# A nanobody against a Marinitoga cupin protein

How can a binder cover an oily surface that is bordered by charge? The target, an (S)-ureidoglycine aminohydrolase cupin domain-containing protein from Marinitoga, offers a largely helical site where leucines and aromatic rings lie among acidic residues and lysines. Burying the oily groups is generally favorable, but burying a charge without a partner is costly.

Target sequence: MEDIIKAVDEFFERHPESDFETLELFLYDNFDKKDVEQYLQLLGETILSAESKFKDPMNALLDNEPEVKVIENPSDVLLKKLDVKNWPIWEKEVSTFDWYYEDTEVCYILDGEVIVHTKNYNYKIKKGNLVKFKKGLSCKWEILKPIKKHYNFGITI

Starting nanobody: QVQLVESGGGLVQAGDSLRLACAASGITSSIYSMGWFRQAPGKEREYIARISLITDTAYYADSVKGRYTISRDNAKNTAYLQMNSLKPEDTANYYCAAGPLGFRGRTEEFYPYWGQGTQVTVSS

All structures and binding outcomes here come from computation, and none has been measured in an experiment. Residues are numbered sequentially along each chain, not by an antibody scheme. Replacements are always in the nanobody, and each variant is compared with its parent, the best design up to that point.

## The binding loops and the target's helices

What does Arg104Tyr do in CDR3, the third binding loop?

Prediction: The variant ranks lower. Arg104 lies against target Phe12 in the parent, but the tyrosine version cannot be placed reliably. A ring might seem a natural partner for phenylalanine, yet the nearby target loop is acidic and may favor a flexible, positive side chain.

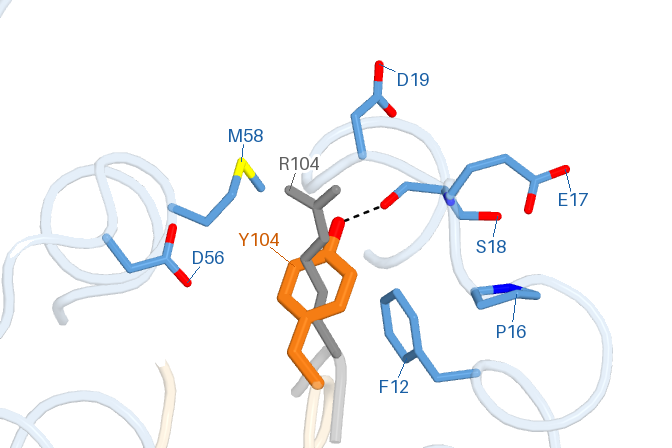
Arg104Tyr near target Phe12, Glu17 and Asp19, with the old side chain gray, the new one orange and target residues blue. Dashes in these pictures mark polar contacts in a single prediction; only those that persist from model to model count as bonds in the text.

How does the nanobody fare with Tyr32Asn in CDR1, Ile54Val in CDR2 and Leu101Arg in CDR3?

Prediction: It is far less likely to bind, by the model, and has no dependable pose. In the parent, Tyr32 covers target Leu42 and Thr46, Ile54 meets Glu2 and Ile5, and Leu101 nestles among Ile5, Tyr39, Leu42 and Leu43. A charge in that oily pocket is a plausible cause, although the other replacements also remove nonpolar surface.

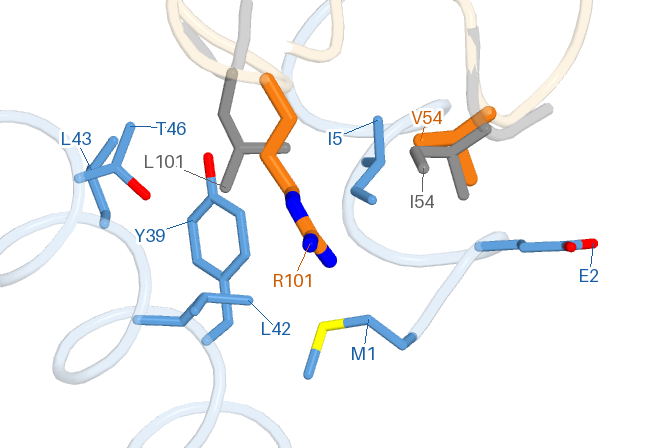
Leu101Arg and Ile54Val beside target Glu2, Ile5, Tyr39, Leu42 and Leu43.

What follows from Gly105Pro in CDR3?

Prediction: Predicted affinity is higher, and this variant becomes the parent. Glycine only grazes target Phe12, whereas proline rests against it and may also steady the loop by restricting its backbone. The gain comes despite the loss of framework Tyr47's hydrogen bond to target Glu13 and of Phe103's contact with target Leu43.

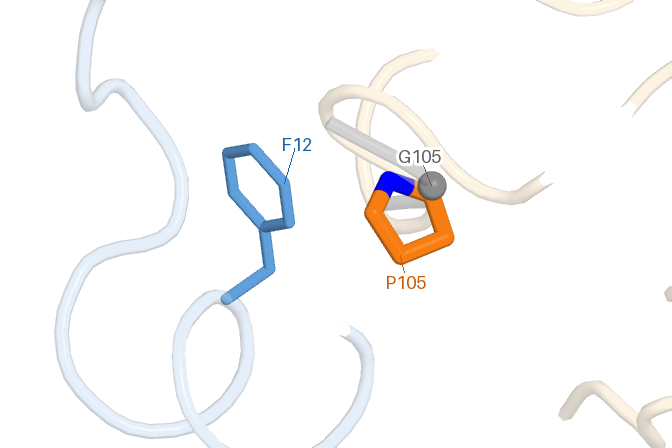
Gly105Pro beside target Phe12.

What happens when Ser30Asn, Thr55Glu and Pro112Ile alter one position in each loop?

Prediction: The combination is predicted to destabilize the complex greatly. No trustworthy pose emerges. The parent's Pro112 fits against target Ala50, Lys53 and Phe54, while Ser30 and Thr55 make only glancing contact. Isoleucine may fit poorly, or the new glutamate may be repelled by target Glu2 and Asp9, but these possibilities cannot be separated.

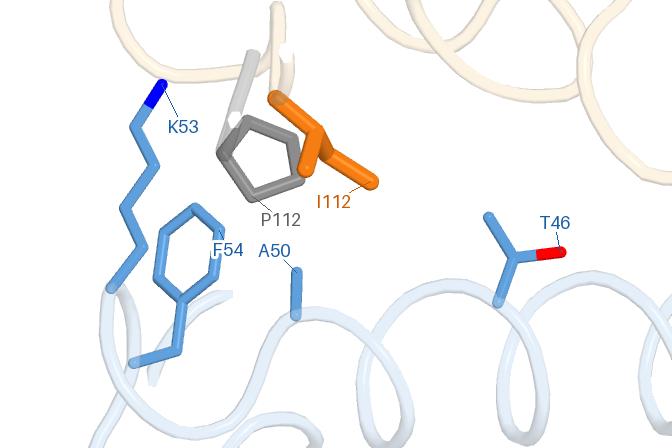
Pro112Ile near target Ala50, Lys53 and Phe54.

## CDR3 and the surfaces around target Phe12

How does Arg104Asn compare with the parent?

Prediction: It ranks far lower. In this parent, Arg104 lies along target Phe12, Glu17 and Asn64 and hydrogen-bonds to the backbone of Glu17, Ser18 and Asn64. With asparagine, the binding position becomes uncertain. Both asparagine and tyrosine can donate hydrogen bonds, so arginine's particular combination of reach, charge and donor groups probably matters.

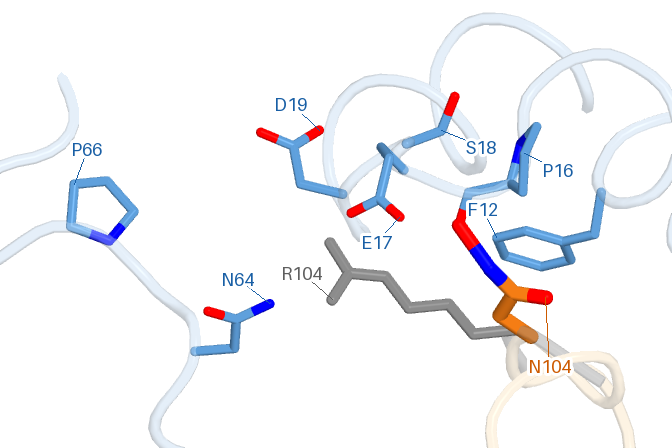
Arg104Asn among target Phe12, Glu17, Ser18 and Asn64.

What is the effect of Ser52Arg in CDR2 with Leu101Ile and Thr107Ser in CDR3?

Prediction: Predicted affinity is much lower, and the model settles on no clear arrangement. Leu101 fills the pocket formed by target Ile5, Tyr39, Leu42, Leu43 and Thr46, where isoleucine's earlier branching could be awkward. Ser52 only brushes target Ile5 and Asp9, but arginine might crowd them, and Thr107 skims Pro16. No single replacement can be blamed.

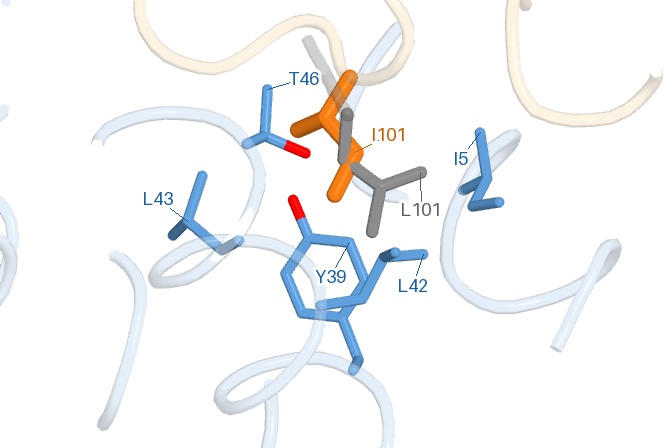
Leu101Ile among target Ile5, Tyr39, Leu42, Leu43 and Thr46.

Where do Pro105Met, Pro112Glu and Tyr113Asp, all in CDR3, leave the design?

Prediction: The variant ranks about level with the parent, which is retained. The pose shifts, and the old contacts with target Phe12, Ala50, Lys53 and Phe54 fade at these positions. Met105 merely brushes target Leu61, Glu112 grazes Ser49, and Asp113 has no steady partner.

Elsewhere, Tyr32 trades target Thr46 for Ile5, and Tyr59 leaves Asp9 and Glu13. Thr55 gains contact with target Lys6 and a hydrogen bond to Asp9, which may help offset the losses.

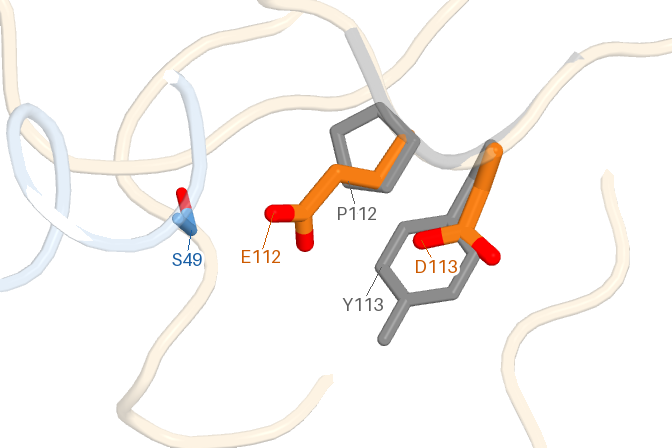
Pro112Glu and Tyr113Asp with target Ser49, the old binder laid onto the new pose.

What comes of combining Ser52Ala, Arg104His and Phe110Glu?

Prediction: Binding is much less likely, by the model, which finds no convincing pose. Histidine is shorter than arginine and mostly neutral, so it probably cannot reproduce the bonds to the target backbone. That agrees with the other replacements at 104. However, this variant also removes Phe110's ring from target Asn64 and the hydroxyl of the lightly engaged Ser52.

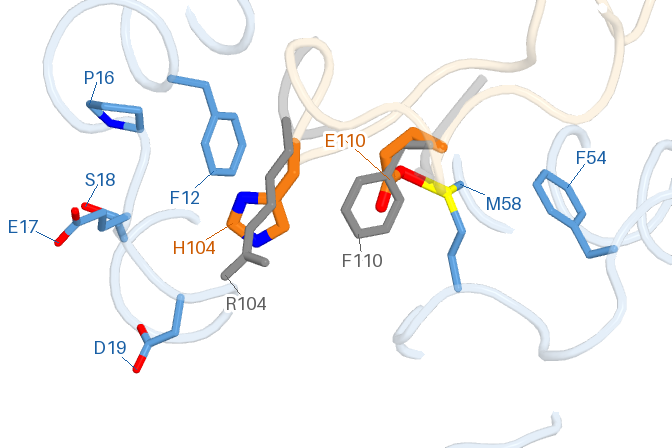
Arg104His and Phe110Glu near target Phe12, Glu17, Ser18 and Phe54.

How does the design respond to Pro105Phe?

Prediction: This replacement is predicted to destabilize the complex. The larger ring does not take over proline's place on target Phe12, and only skims Asp9 and Glu13. Phe103, Arg104 and Arg106 lose contact with target Asp19, Phe12 and Pro16, respectively. Thr55 gains target Lys6 and framework Asp62 bonds to target Asn122, but these gains apparently do not make up for a disturbed loop.

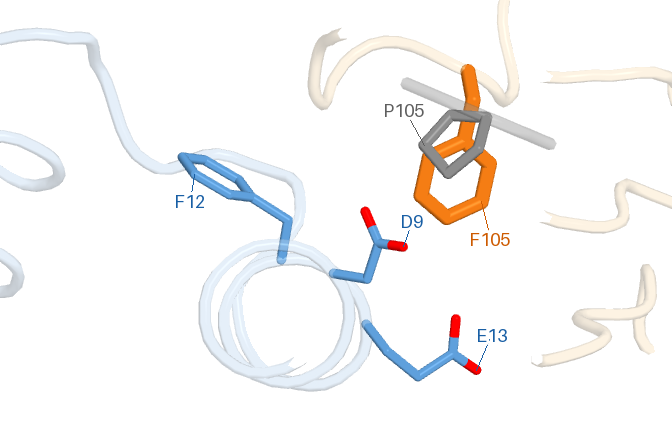
Pro105Phe near target Asp9, Phe12 and Glu13.

## The rim of the interface

What do Ser30Gly, Tyr59Asp and Glu109Arg do together?

Prediction: The variant ranks far below the parent and cannot be positioned with confidence. Ser30 and Glu109 have only faint contacts in the parent, whereas Tyr59 in CDR2 lies across target Asp9 and Glu13. Aspartate there would swap a broad ring for a negative charge facing other negative charges, making it a reasonable but unproven suspect.

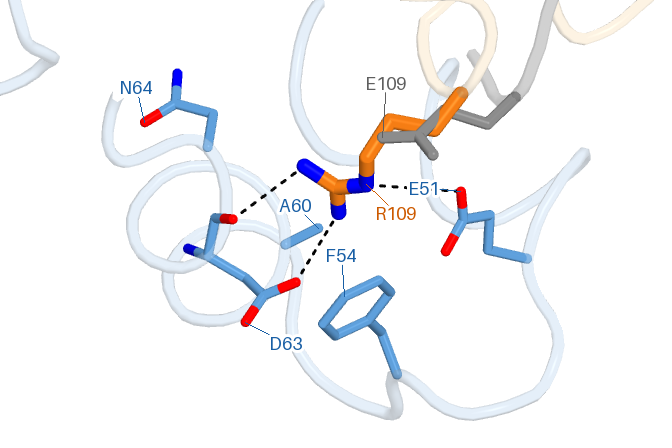
Glu109Arg near target Phe54, Asp63 and Asn64.

And what does Glu109Arg do alone?

Prediction: It is predicted to stabilize the complex, and it is carried forward. Glutamate scarcely reaches target Phe54 and Asn64, but arginine forms a salt bridge with Asp56 and lies against Leu61. Thr55 also picks up target Lys6. The preceding loss therefore probably arose from Ser30Gly, Tyr59Asp or their combination with this replacement.

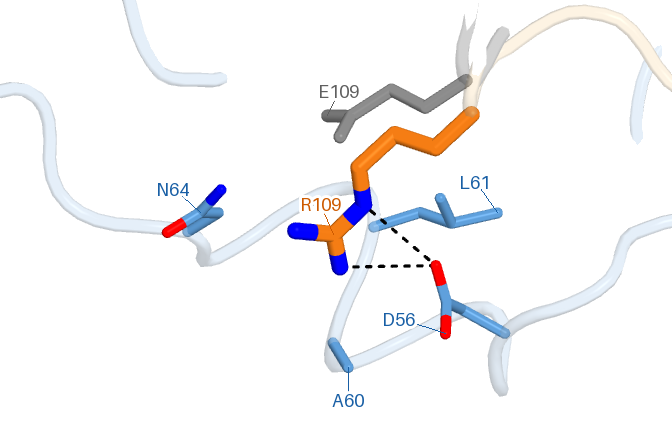
Glu109Arg beside target Asp56, Ala60, Leu61 and Asn64.

What is the outcome of Gly102Ser, Phe110Tyr and Tyr111Trp in CDR3?

Prediction: The variant is more likely to bind, by the model, and becomes the parent. Ser102 hydrogen-bonds to target Asp9, which glycine only brushed. Tyr110 keeps phenylalanine's contact with target Leu61 and adds a hydrogen bond to its backbone. Trp111, like the tyrosine before it, hardly meets target Phe54.

Arg50 also gains a bond to the backbone of target Asp9, while Thr55 loses Lys6. The new hydroxyl groups offer a plausible explanation, though none of the replacements is tested alone.

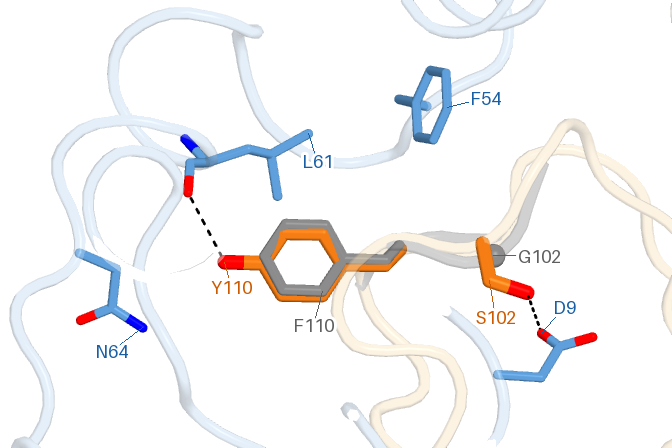
Gly102Ser and Phe110Tyr with target Asp9, Phe54, Leu61 and Asn64.

How does Tyr32Val in CDR1 fare?

Prediction: Predicted affinity is lower. Tyrosine rests on target Thr46, while valine makes no lasting contact with the target. Valine is nonpolar but seems too short to span the gap.

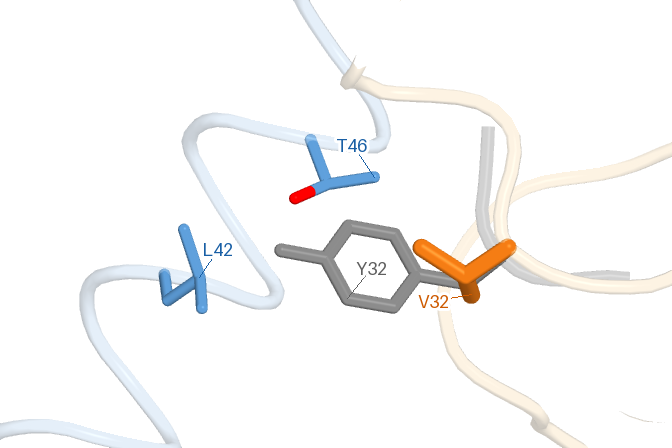
Tyr32Val near target Leu42 and Thr46.

What happens when Arg109Glu restores the original residue in this parent?

Prediction: The variant ranks much lower. The salt bridge to target Asp56 and the contact with Leu61 disappear, leaving only a light touch on Phe54. Tyr32 gains target Ile5, but Arg104 loses its side-by-side contact with Glu17. The two directions of this swap together support a preference for arginine over glutamate here.

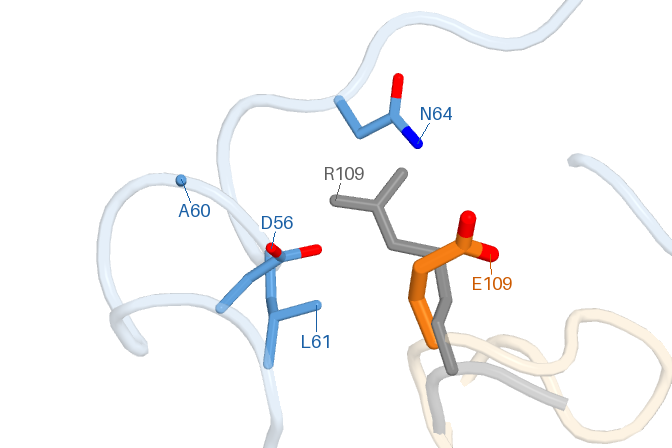
Arg109Glu near target Asp56, Leu61 and Asn64.

## The end of CDR3 and the helix carrying target Lys53

What does Tyr113Glu change?

Prediction: Predicted affinity is essentially unchanged, so the parent stays. Tyrosine lies against target Ala50 and Lys53. Glutamate gives up Ala50 but keeps Lys53 and forms a salt bridge with it, apparently an even trade.

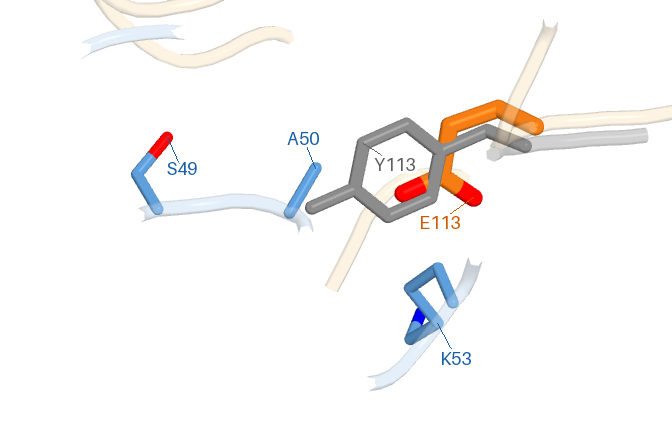
Tyr113Glu beside target Ser49, Ala50 and Lys53.

How does Tyr113Lys compare?

Prediction: It is predicted to destabilize the complex severely. Lysine only grazes target Ala50 and loses Lys53, plausibly through repulsion, since glutamate is tolerated here. The effects spread: Pro100 leaves target Phe54, Leu101 loses its backbone hydrogen bond to Thr46, and Arg109 switches from Asp56 to Asp63. New contacts from Tyr32 to target Ile5 and from Tyr110 to Asn64 do not compensate.

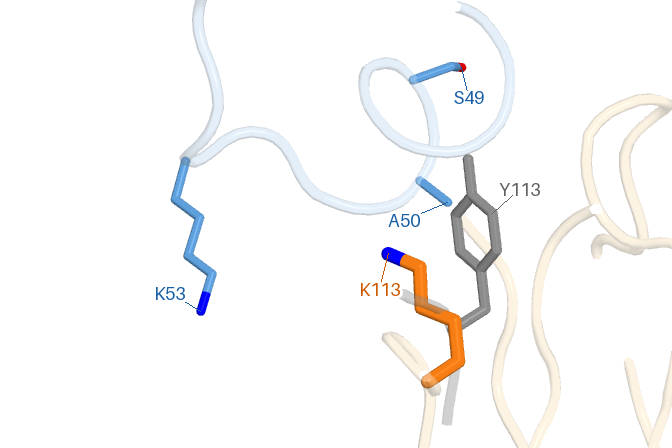
Tyr113Lys beside target Ser49, Ala50 and Lys53.

## The acidic helix and the neighboring aromatic patch

What is the effect of Tyr59Lys in CDR2?

Prediction: The nanobody is far less likely to bind, by the model, and its pose is unresolved. Tyr59 spreads across target Asp9, Glu10 and Glu13, so a positive charge might seem suitable. Yet both lysine and the earlier aspartate combination fare badly, suggesting that the ring's broad surface matters more than charge.

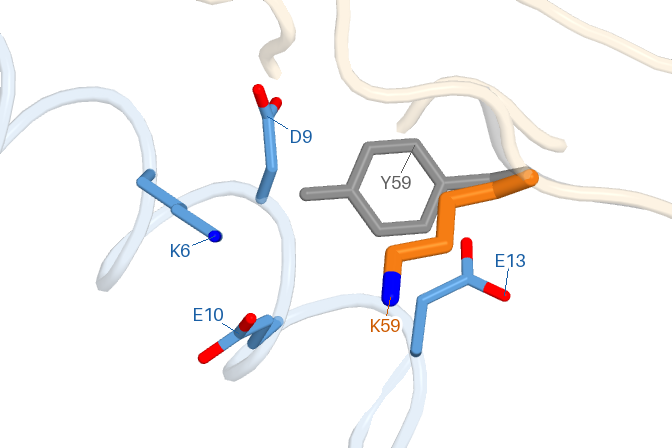
Tyr59Lys near target Asp9, Glu10 and Glu13, the variant laid onto the earlier design's pose.

What follows from Phe103Pro in CDR3?

Prediction: The variant ranks far lower. Phenylalanine sits among target Phe12, Asp19, Phe20 and Leu23, whereas proline meets Ile47 and Asn64 instead. Arg50 loses its packing and backbone bond at target Asp9, and Pro100 loses Phe54. Tyr32, Thr55 and Arg104 gain interactions with target Ile5, Lys6 and Glu17, respectively, but these seem a poor exchange for a buried aromatic ring.

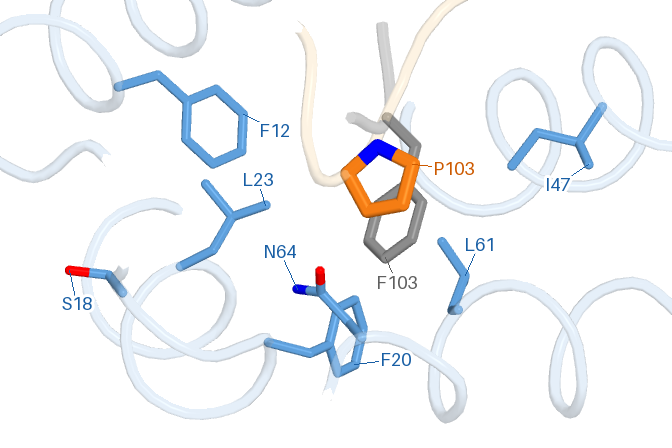
Phe103Pro among target Phe12, Phe20, Leu23, Ile47 and Asn64.

## The whole interface

The best design carries Gly102Ser, Gly105Pro, Glu109Arg, Phe110Tyr and Tyr111Trp, all in CDR3. It ranks far above the starting nanobody, and its interface is predicted with confidence.

Final nanobody: QVQLVESGGGLVQAGDSLRLACAASGITSSIYSMGWFRQAPGKEREYIARISLITDTAYYADSVKGRYTISRDNAKNTAYLQMNSLKPEDTANYYCAAGPLSFRPRTERYWPYWGQGTQVTVSS

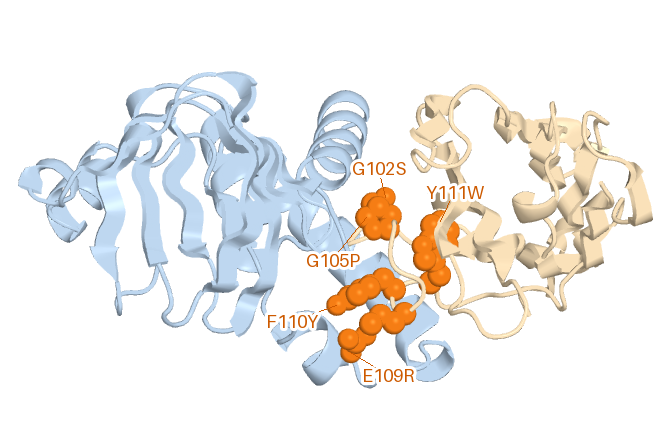
The whole final complex, with the target pale blue, the binder pale orange and side chains that differ from the start as orange spheres.

The predictions favor a nonpolar center, with nanobody Phe103 among target Phe12, Phe20 and Leu23, and compact Pro105 against Phe12. Leu101 occupies the pocket by target Tyr39, Leu42 and Leu43, although it is only ever replaced alongside other residues. Tyrosines at 32 and 59 provide the reach and breadth to cover target Thr46 and the acidic helix.

Around this center, the model favors arginine at 104 for the target backbone at Glu17, Ser18 and Asn64, and at 109 for target Asp56. Arg50 and Arg106, never varied, pair with the acidic helix. Hydroxyl groups at 102 and 110 are favored as part of a set with Trp111, and position 113 accepts tyrosine or glutamate.

The replacements to avoid, by these predictions, are valine at 32, lysine at 59 or 113, proline at 103, tyrosine or asparagine at 104, phenylalanine at 105 and glutamate at 109. Complementary charge appears useful where it reaches a specific partner without displacing a well-fitted ring that the interface depends on.